The target was a DNA-binding protein from Bacilli, or possibly one domain of it. Its site combined an exposed strand edge with neighbouring loops and helices, and the binder was a 126-residue nanobody.

Target sequence: MENTSVPYSGDSAGKAEWGTKQALLKRYEGLNIYTLNRWLSEMRNDATFRQGVINPTHKIVLINFATFQEFLFWKQHHYIRNV

Starting nanobody: QVQLVESGGGLVQPGGSLRLSCAASGFTLDPDTKLISGWFRQAPGQGLEAVAAISQDGSKTYYADSVKGRFTISRDNSKNTLYLQMNSLRAEDTAVYYCAAMLSSRLSPDVFFVYWGQGTLVTVSS

Predicted starting complex, target first:
């Protein structure tokens, strides 16, 4: 029986974009590599967001842009509530 | 339209072997883009684990520590097909195996399109 919790399929949805850490640093003004690495670690440990971070090799990490944006929204709302 | 189709999964006893294939279609490679091809797996209740990856020209390969020496990734560019030879299989190798094609954008080397197959189940059980 096929598992339906698979990563995003590339069939008709070849528009899914992923980026390196450098791509994210360019897209988000004010984001630095230390903060990004901490946030990626948080994403890897979260069942909702871990699908948006893959390491095809030890040297390469790719981050799904849409999932990262969702993570940022979720994190900012949780930070605000905890303060 | 990019398609990746895995095959070769099934039930096998510990110590056995399987060869997975991933037939790719619908994209054209050119000198200004990079392709990284790879296999990932997901065991029940676990996250996605990178298993092996190979560069476009086949010159660089990477393996998870858990599979080194047992699994071999390869590609046949004339058939646009990625392979994973799995030897000395163990119960902990049981998972759904996904192939992935990670193709860089022509406009930015830091942006990739990632295409996934639908997965093929490998069960290693007595």
């Amino acid at each position: 029986m096929e598992n339906t919790s698979v990563p995003y399929s590339g069939d008709s949805a070849g528009k899914a974009e992923w980026g390196t850490k450098q791509a994210l640093l360019k897209r988000y003004e004010g984001l630095n590599i230390y903060t990004l690495n901490r946030w990626l670690s948080e994403m890897r440990n979260d069942a909702t967001f871990r699908q948006g971070v893959i390491n095809p090799t030890h040297k390469i990490v790719l981050i799904n842009f849409a999932t990262f944006q969702e993570f940022l929204f979720w994190k900012q709302h949780h930070y605000i509530r905890n303060v | 339209q990019v398609q990746l189709v895995e095959s070769g999964g099934g039930l096998v006893q510990p110590g056995g072997s399987l060869r997975l294939s991933c037939a790719a279609s619908g994209f054209t490679l050119d000198p200004d883009t990079k392709l990284i091809s790879g296999w990932f797996r997901q065991a029940p209740g676990q996250g996605l684990e990178a298993v092996a990856a190979i560069s476009q020209d086949g010159s660089k390969t990477y393996y998870a520590d858990s599979v080194k020496g047992r699994f071999t990734i390869s590609r046949d560019n004339s058939k646009n097909t990625l392979y994973l030879q799995m030897n000395s299989l163990r119960a902990e190798d049981t998972a759904v195996y996904y192939c992935a094609a990670m193709l860089s954008s022509r406009l930015s080397p830091d942006v990739f399109f990632v295409y996934w197959g639908q997965g093929t189940l490998v069960t290693v059980s007595s």

All structures, and all judgments of binding, were computed rather than measured. Numbering ran sequentially along each chain, not by an antibody scheme. Each design was made from and compared with the best so far, called the parent.

The first replacement was D110T, in the binder's CDR3 loop. The aspartate had hydrogen-bonded to target T20, rested against A23 and formed a salt bridge with K26. The variant was predicted to be far less able to bind. It had no reliable placement on the target, suggesting that a neutral, branched side chain was a poor substitute for the carboxylate.

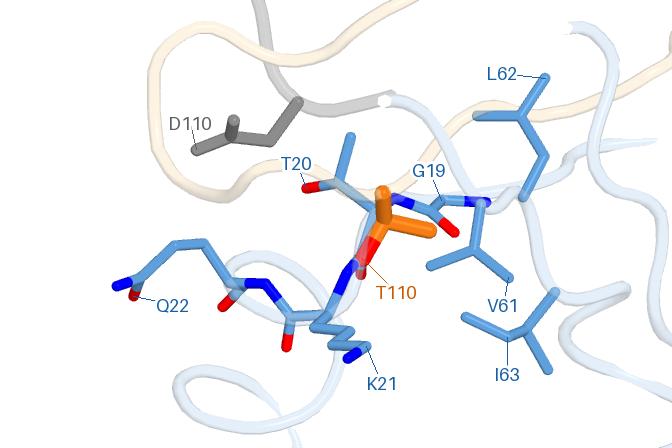
D110T laid onto the parent's pose near target T20, K21 and Q22, with the old side chain gray, the new one orange and target residues blue. Only one of the repeated predictions is pictured each time, with dashes for its possible hydrogen bonds; the description keeps to bonds found in a majority of the models.

D110S put a small hydroxyl side chain at the same contact with target T20 and K26. Against the target, it performed far worse than the parent in the predictions. Its position was also uncertain. Because serine is unbranched, the lost carboxylate seemed the likelier common cause.

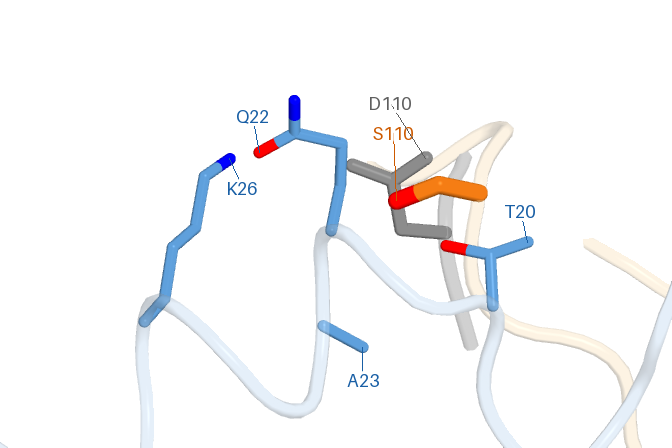
D110S overlaid on the parent's pose, with target T20, Q22, A23 and K26.

V114P replaced a CDR3 valine that lay against target W18. The computed verdict was a severely impaired binder. No dependable complex emerged, perhaps because proline restricts the backbone and lacks the amide hydrogen used in strand pairing.

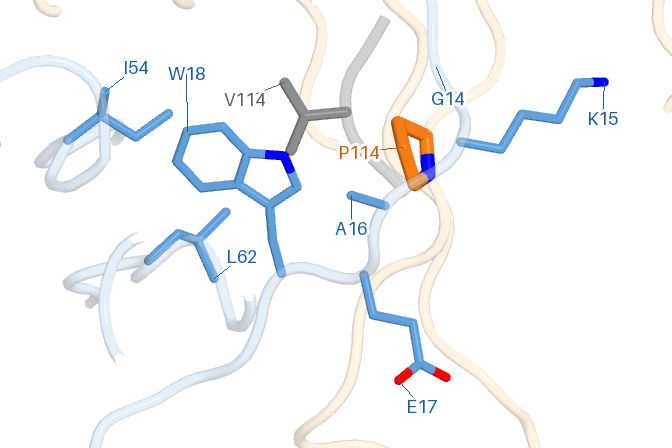
V114P beside target A16, E17 and W18.

F112R changed a CDR3 phenylalanine that touched target L62 and shared a backbone hydrogen bond with W18. It was expected to leave the nanobody less able to bind. Arginine kept both contacts, while binder F113 shifted from target K15 to A16. A charged group probably suited the leucine surface less well than a ring did.

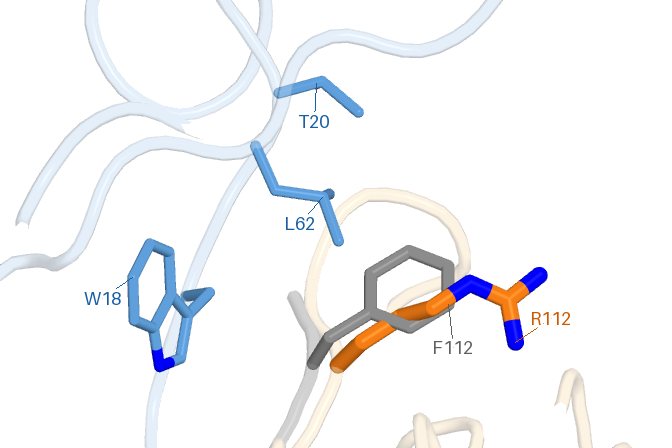
F112R with target W18, T20 and L62.

F112D placed the opposite charge beside target W18 and L62. Its modelled performance fell far below the parent's, with no settled binding mode. Aspartate lacks arginine's long hydrocarbon stem, which may have preserved some packing.

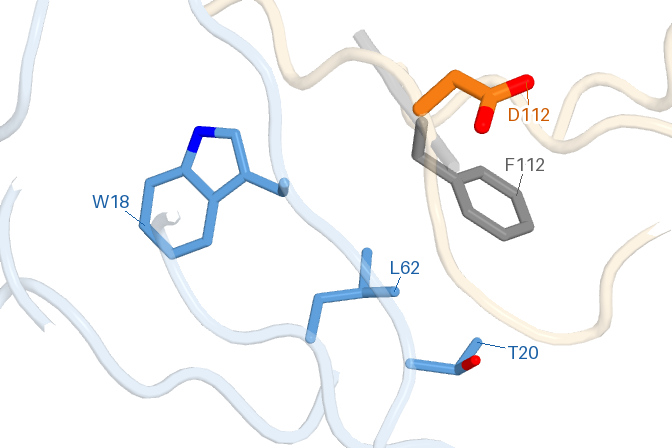
F112D superimposed on the parent's pose near target W18, T20 and L62.

M102R altered the CDR3 methionine resting on target P56 and L62. The predicted verdict was a much poorer binder. It could not be placed reliably, plausibly because burying a charge against these nonpolar residues was costly.

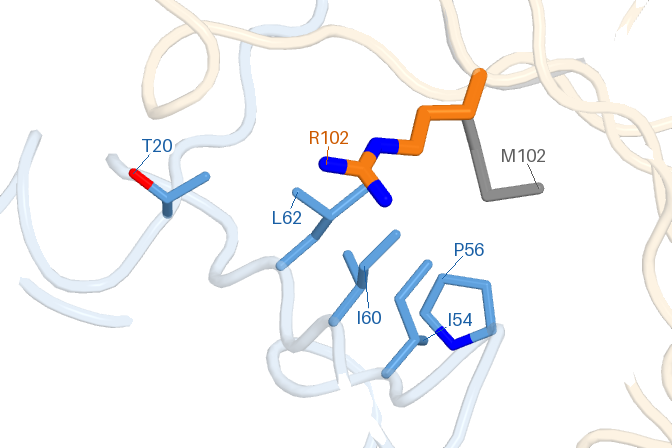
M102R laid onto the parent's pose among target I54, P56 and L62.

V114Y exchanged the valine against target W18 for a large aromatic residue. Binding was predicted to weaken greatly. The complex was poorly defined, and the ring may have been too bulky for the space.

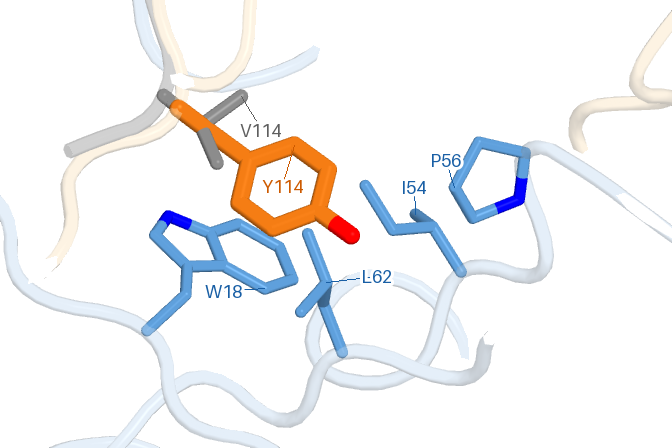
V114Y overlaid on the parent's pose near target W18, I54 and L62.

I36N+D110H+F112N changed a CDR1 isoleucine that grazed target I60, along with the CDR3 residues bonded to target T20 and W18. Against the target, it was computed to perform far worse than the parent. No trustworthy arrangement emerged. Earlier results made binder positions 110 and 112 suspects, though no replacement was isolated here.

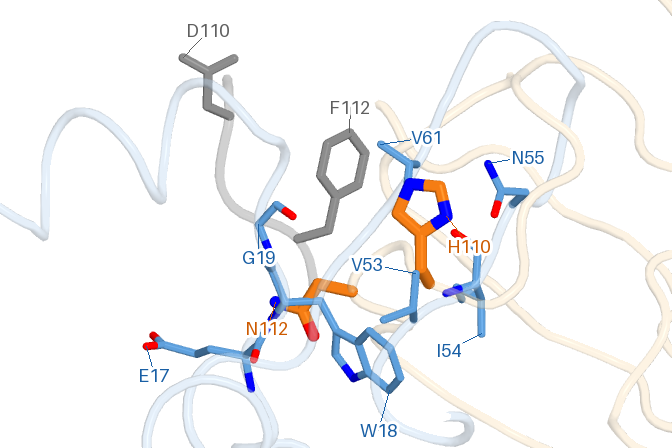
D110H and F112N laid onto the parent's pose, with target E17, W18 and G19.

Y115L replaced a CDR3 tyrosine that had no consistent contact with the target. The computed verdict was a heavily impaired binder, with an uncertain placement. Contacts did not explain this, although the tyrosine may have supported the loop's shape.

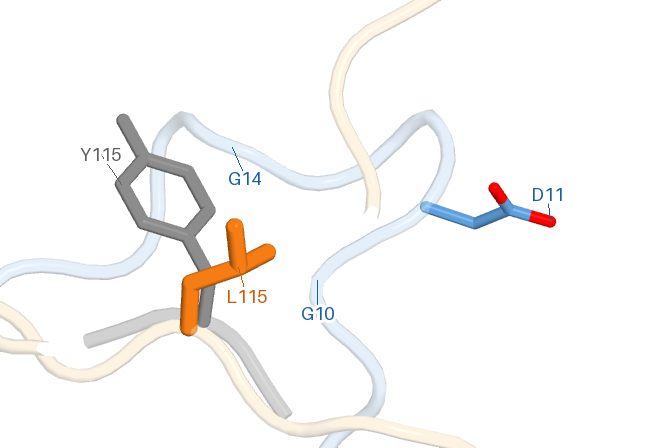
Y115L superimposed on the parent's pose near target G10, D11 and G14.

D110M substituted a flexible, nonpolar chain for the aspartate engaging target T20 and K26. The nanobody was expected to be far less able to bind. It found no clear position, again suggesting a need for aspartate's polar interactions.

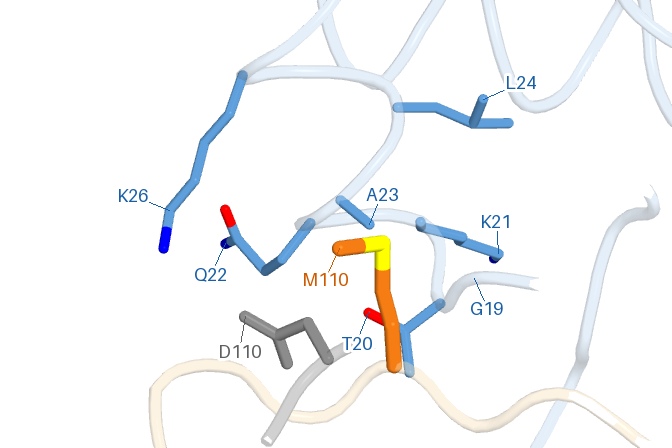
D110M overlaid on the parent's pose near target T20, A23 and K26.

V111L+F113R+V114P changed three CDR3 residues: V111 had touched target F65, F113 had lain against target K15 and E17, and V114 against target W18. Predicted performance was far worse than the parent's. The new contacts could not be read with confidence, but proline, already damaging alone, could have accounted for the loss.

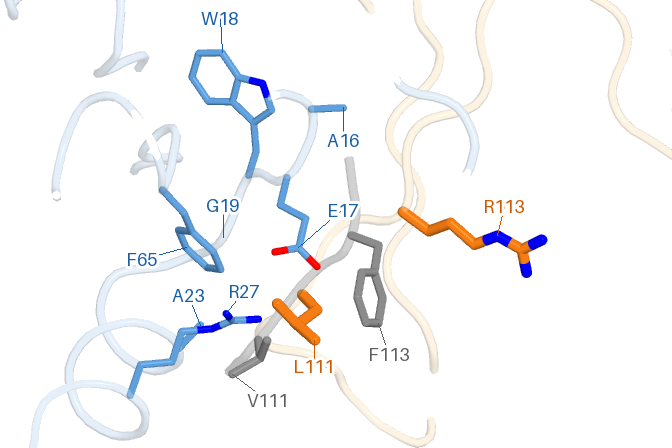
V111L and F113R with target E17, W18 and F65.

D110I+F113A+V114D removed the carboxylate near target K26, trimmed the ring beside K15 and E17, and put an acid at the W18 contact. The modelled verdict was a greatly impaired binder, without a dependable pose. Lost polar bonding and lost nonpolar packing may both have contributed.

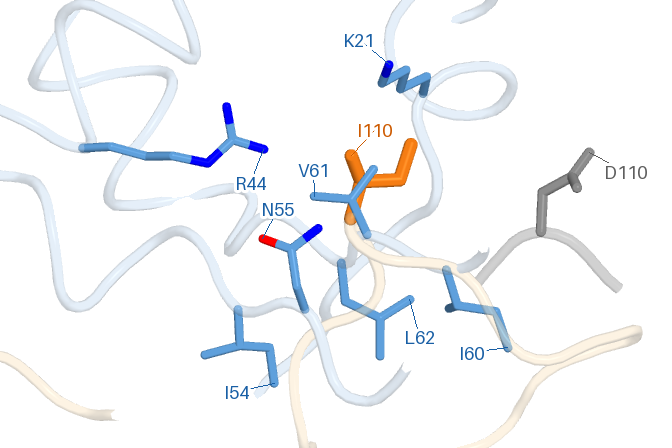
D110I laid onto the parent's pose, with target K21, I60, V61 and L62.

F113E put glutamate in place of the ring lying against target K15 and E17. It was predicted to leave the nanobody far better able to bind, and it became the parent. Binder framework residue W116 gained a contact with target V6, yet the glutamate sat near target E17, where like charges should repel. The local contacts therefore did not explain the gain. Possibly a polar residue suited this position or let the loop settle differently.

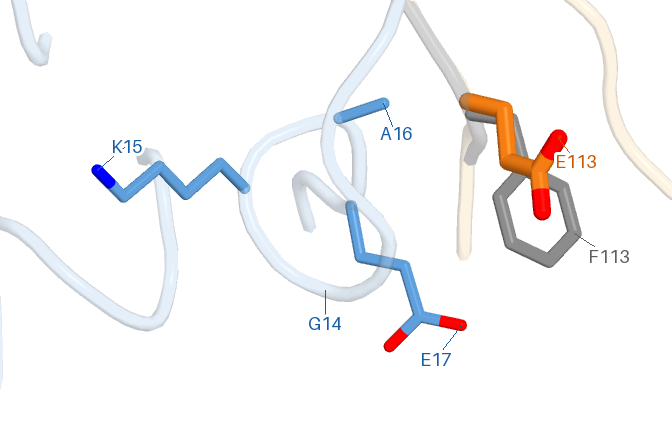
F113E beside target K15, A16 and E17.

Y62H+D110S+Y115W changed a CDR2 tyrosine resting on target T57 and H58, the aspartate paired with target K26, and a tyrosine now brushing target G10. Against the target, it was predicted to perform worse than the new parent. Histidine kept its contacts, while tryptophan made no lasting one. Serine held the backbone bond to target T20 but lost the other hydrogen bond and the salt bridge, a plausible though unisolated cause.

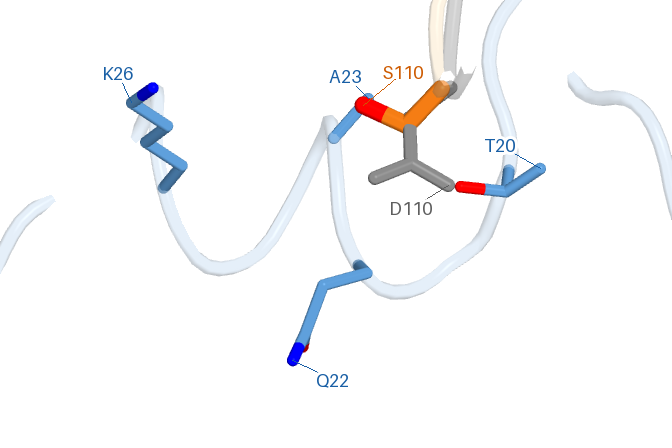
D110S with target T20, Q22, A23 and K26.

D110S+V111T+V114I altered that aspartate and the valines against target F65 and W18. In this parent, binder V114 also made a backbone hydrogen bond with target A16. The computed verdict was an impaired binder. Threonine and isoleucine retained their packing, but the A16 bond disappeared, serine shed the same interactions as before, and binder M102 lost target L62. Any of these could have mattered.

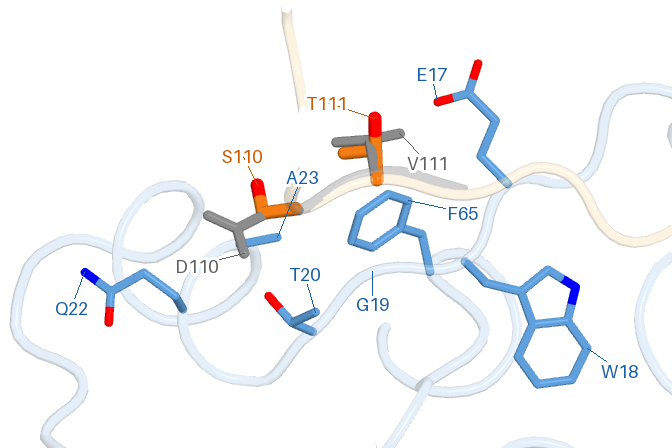
D110S and V111T near target T20, A23 and F65.

I36L+L107S+S108N changed the CDR1 residue grazing target I60 and two CDR3 residues without consistent target contacts. It was expected to bind better and became the parent, carrying F113E with it. Binder L36 lightly touched target P56, T57 and I60, while the other two still made no steady contact. A better local fit or a more favorable loop shape may have helped, but the credit could not be divided.

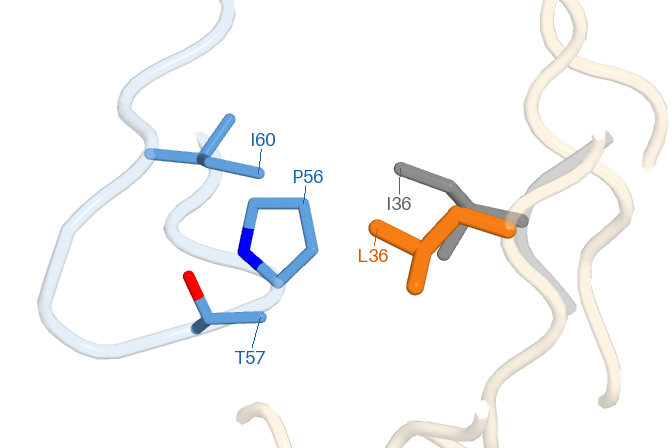
I36L beside target P56, T57 and I60.

Y62E replaced the CDR2 tyrosine lying on target T57. Its predicted performance was on par with the parent, which was retained. Glutamate touched target T57 and H58 and hydrogen-bonded to the H58 backbone, perhaps offsetting the loss of the ring.

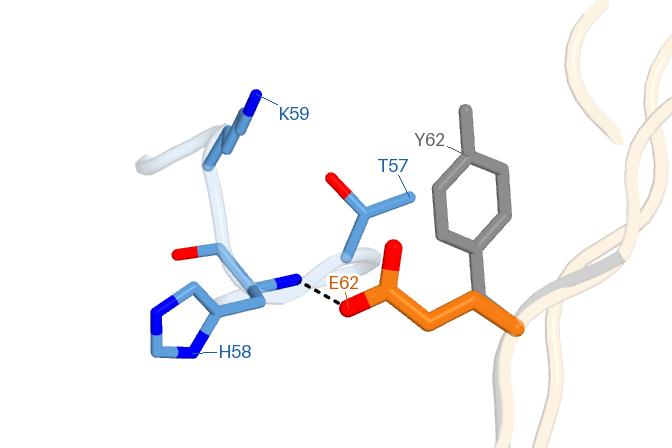
Y62E with target T57, H58 and K59.

K34R+E113T+V114I changed a CDR1 lysine with no regular target contact, the glutamate near target E17, and the valine engaging target A16 and W18. The computed verdict was a roughly equivalent binder, so the parent stayed. Arginine gained no steady partner, threonine brushed target A16 and E17, and isoleucine kept the valine's contacts, though binder M102 again lost target L62. This suggested that position 113 did not require a negative charge.

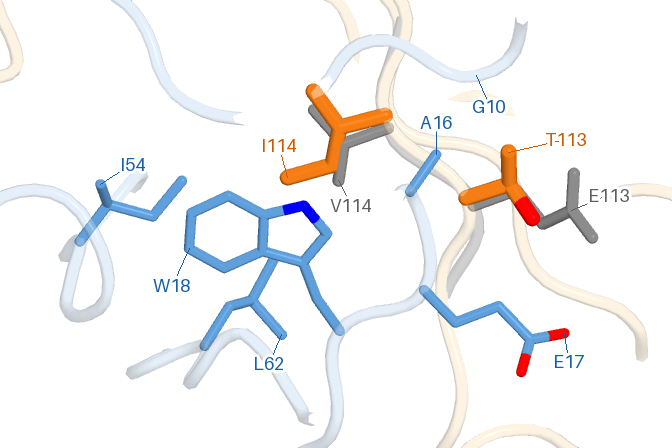
V114I and E113T near target A16, E17 and W18.

The best design overall was I36L+L107S+S108N+F113E, predicted to bind far better than the start through a confidently modelled interface.

Final nanobody: QVQLVESGGGLVQPGGSLRLSCAASGFTLDPDTKLLSGWFRQAPGQGLEAVAAISQDGSKTYYADSVKGRFTISRDNSKNTLYLQMNSLRAEDTAVYYCAAMLSSRSNPDVFEVYWGQGTLVTVSS

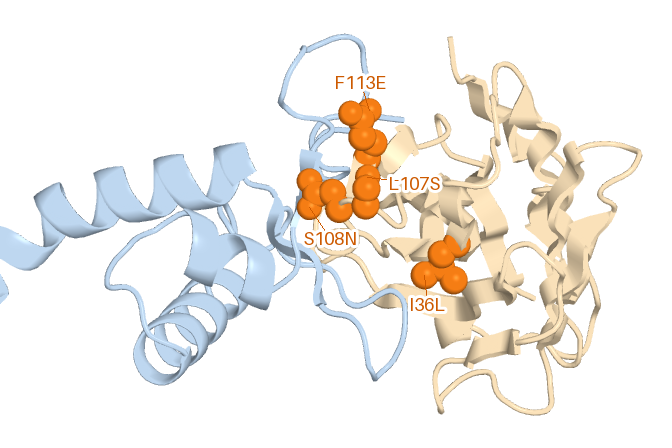
The whole final complex, with the target pale blue, the binder pale orange and the I36L, L107S, S108N and F113E side chains as orange spheres.

The predictions favored a CDR3 running along the target's strand edge, with binder positions 110, 112 and 114 making backbone hydrogen bonds to target T20, W18 and A16. They preferred aspartate at 110, although its salt bridge to target K26 was absent from the final model. They also preferred nonpolar side chains against target W18, P56 and L62: methionine at 102, phenylalanine at 112 and compact valine at 114, where isoleucine was tolerated in one combination. Binder V111 covered target F65, while framework F40 and W116, never varied, packed against target loops.

Elsewhere on the binder, the predictions favored glutamate over phenylalanine at 113, with threonine apparently acceptable, and allowed tyrosine or glutamate at 62. They supported L36, S107 and N108 as a set. They argued against giving up D110, putting charge at 102 or 112, placing proline or a bulky ring at 114, and treating Y115 as dispensable merely because it made little contact.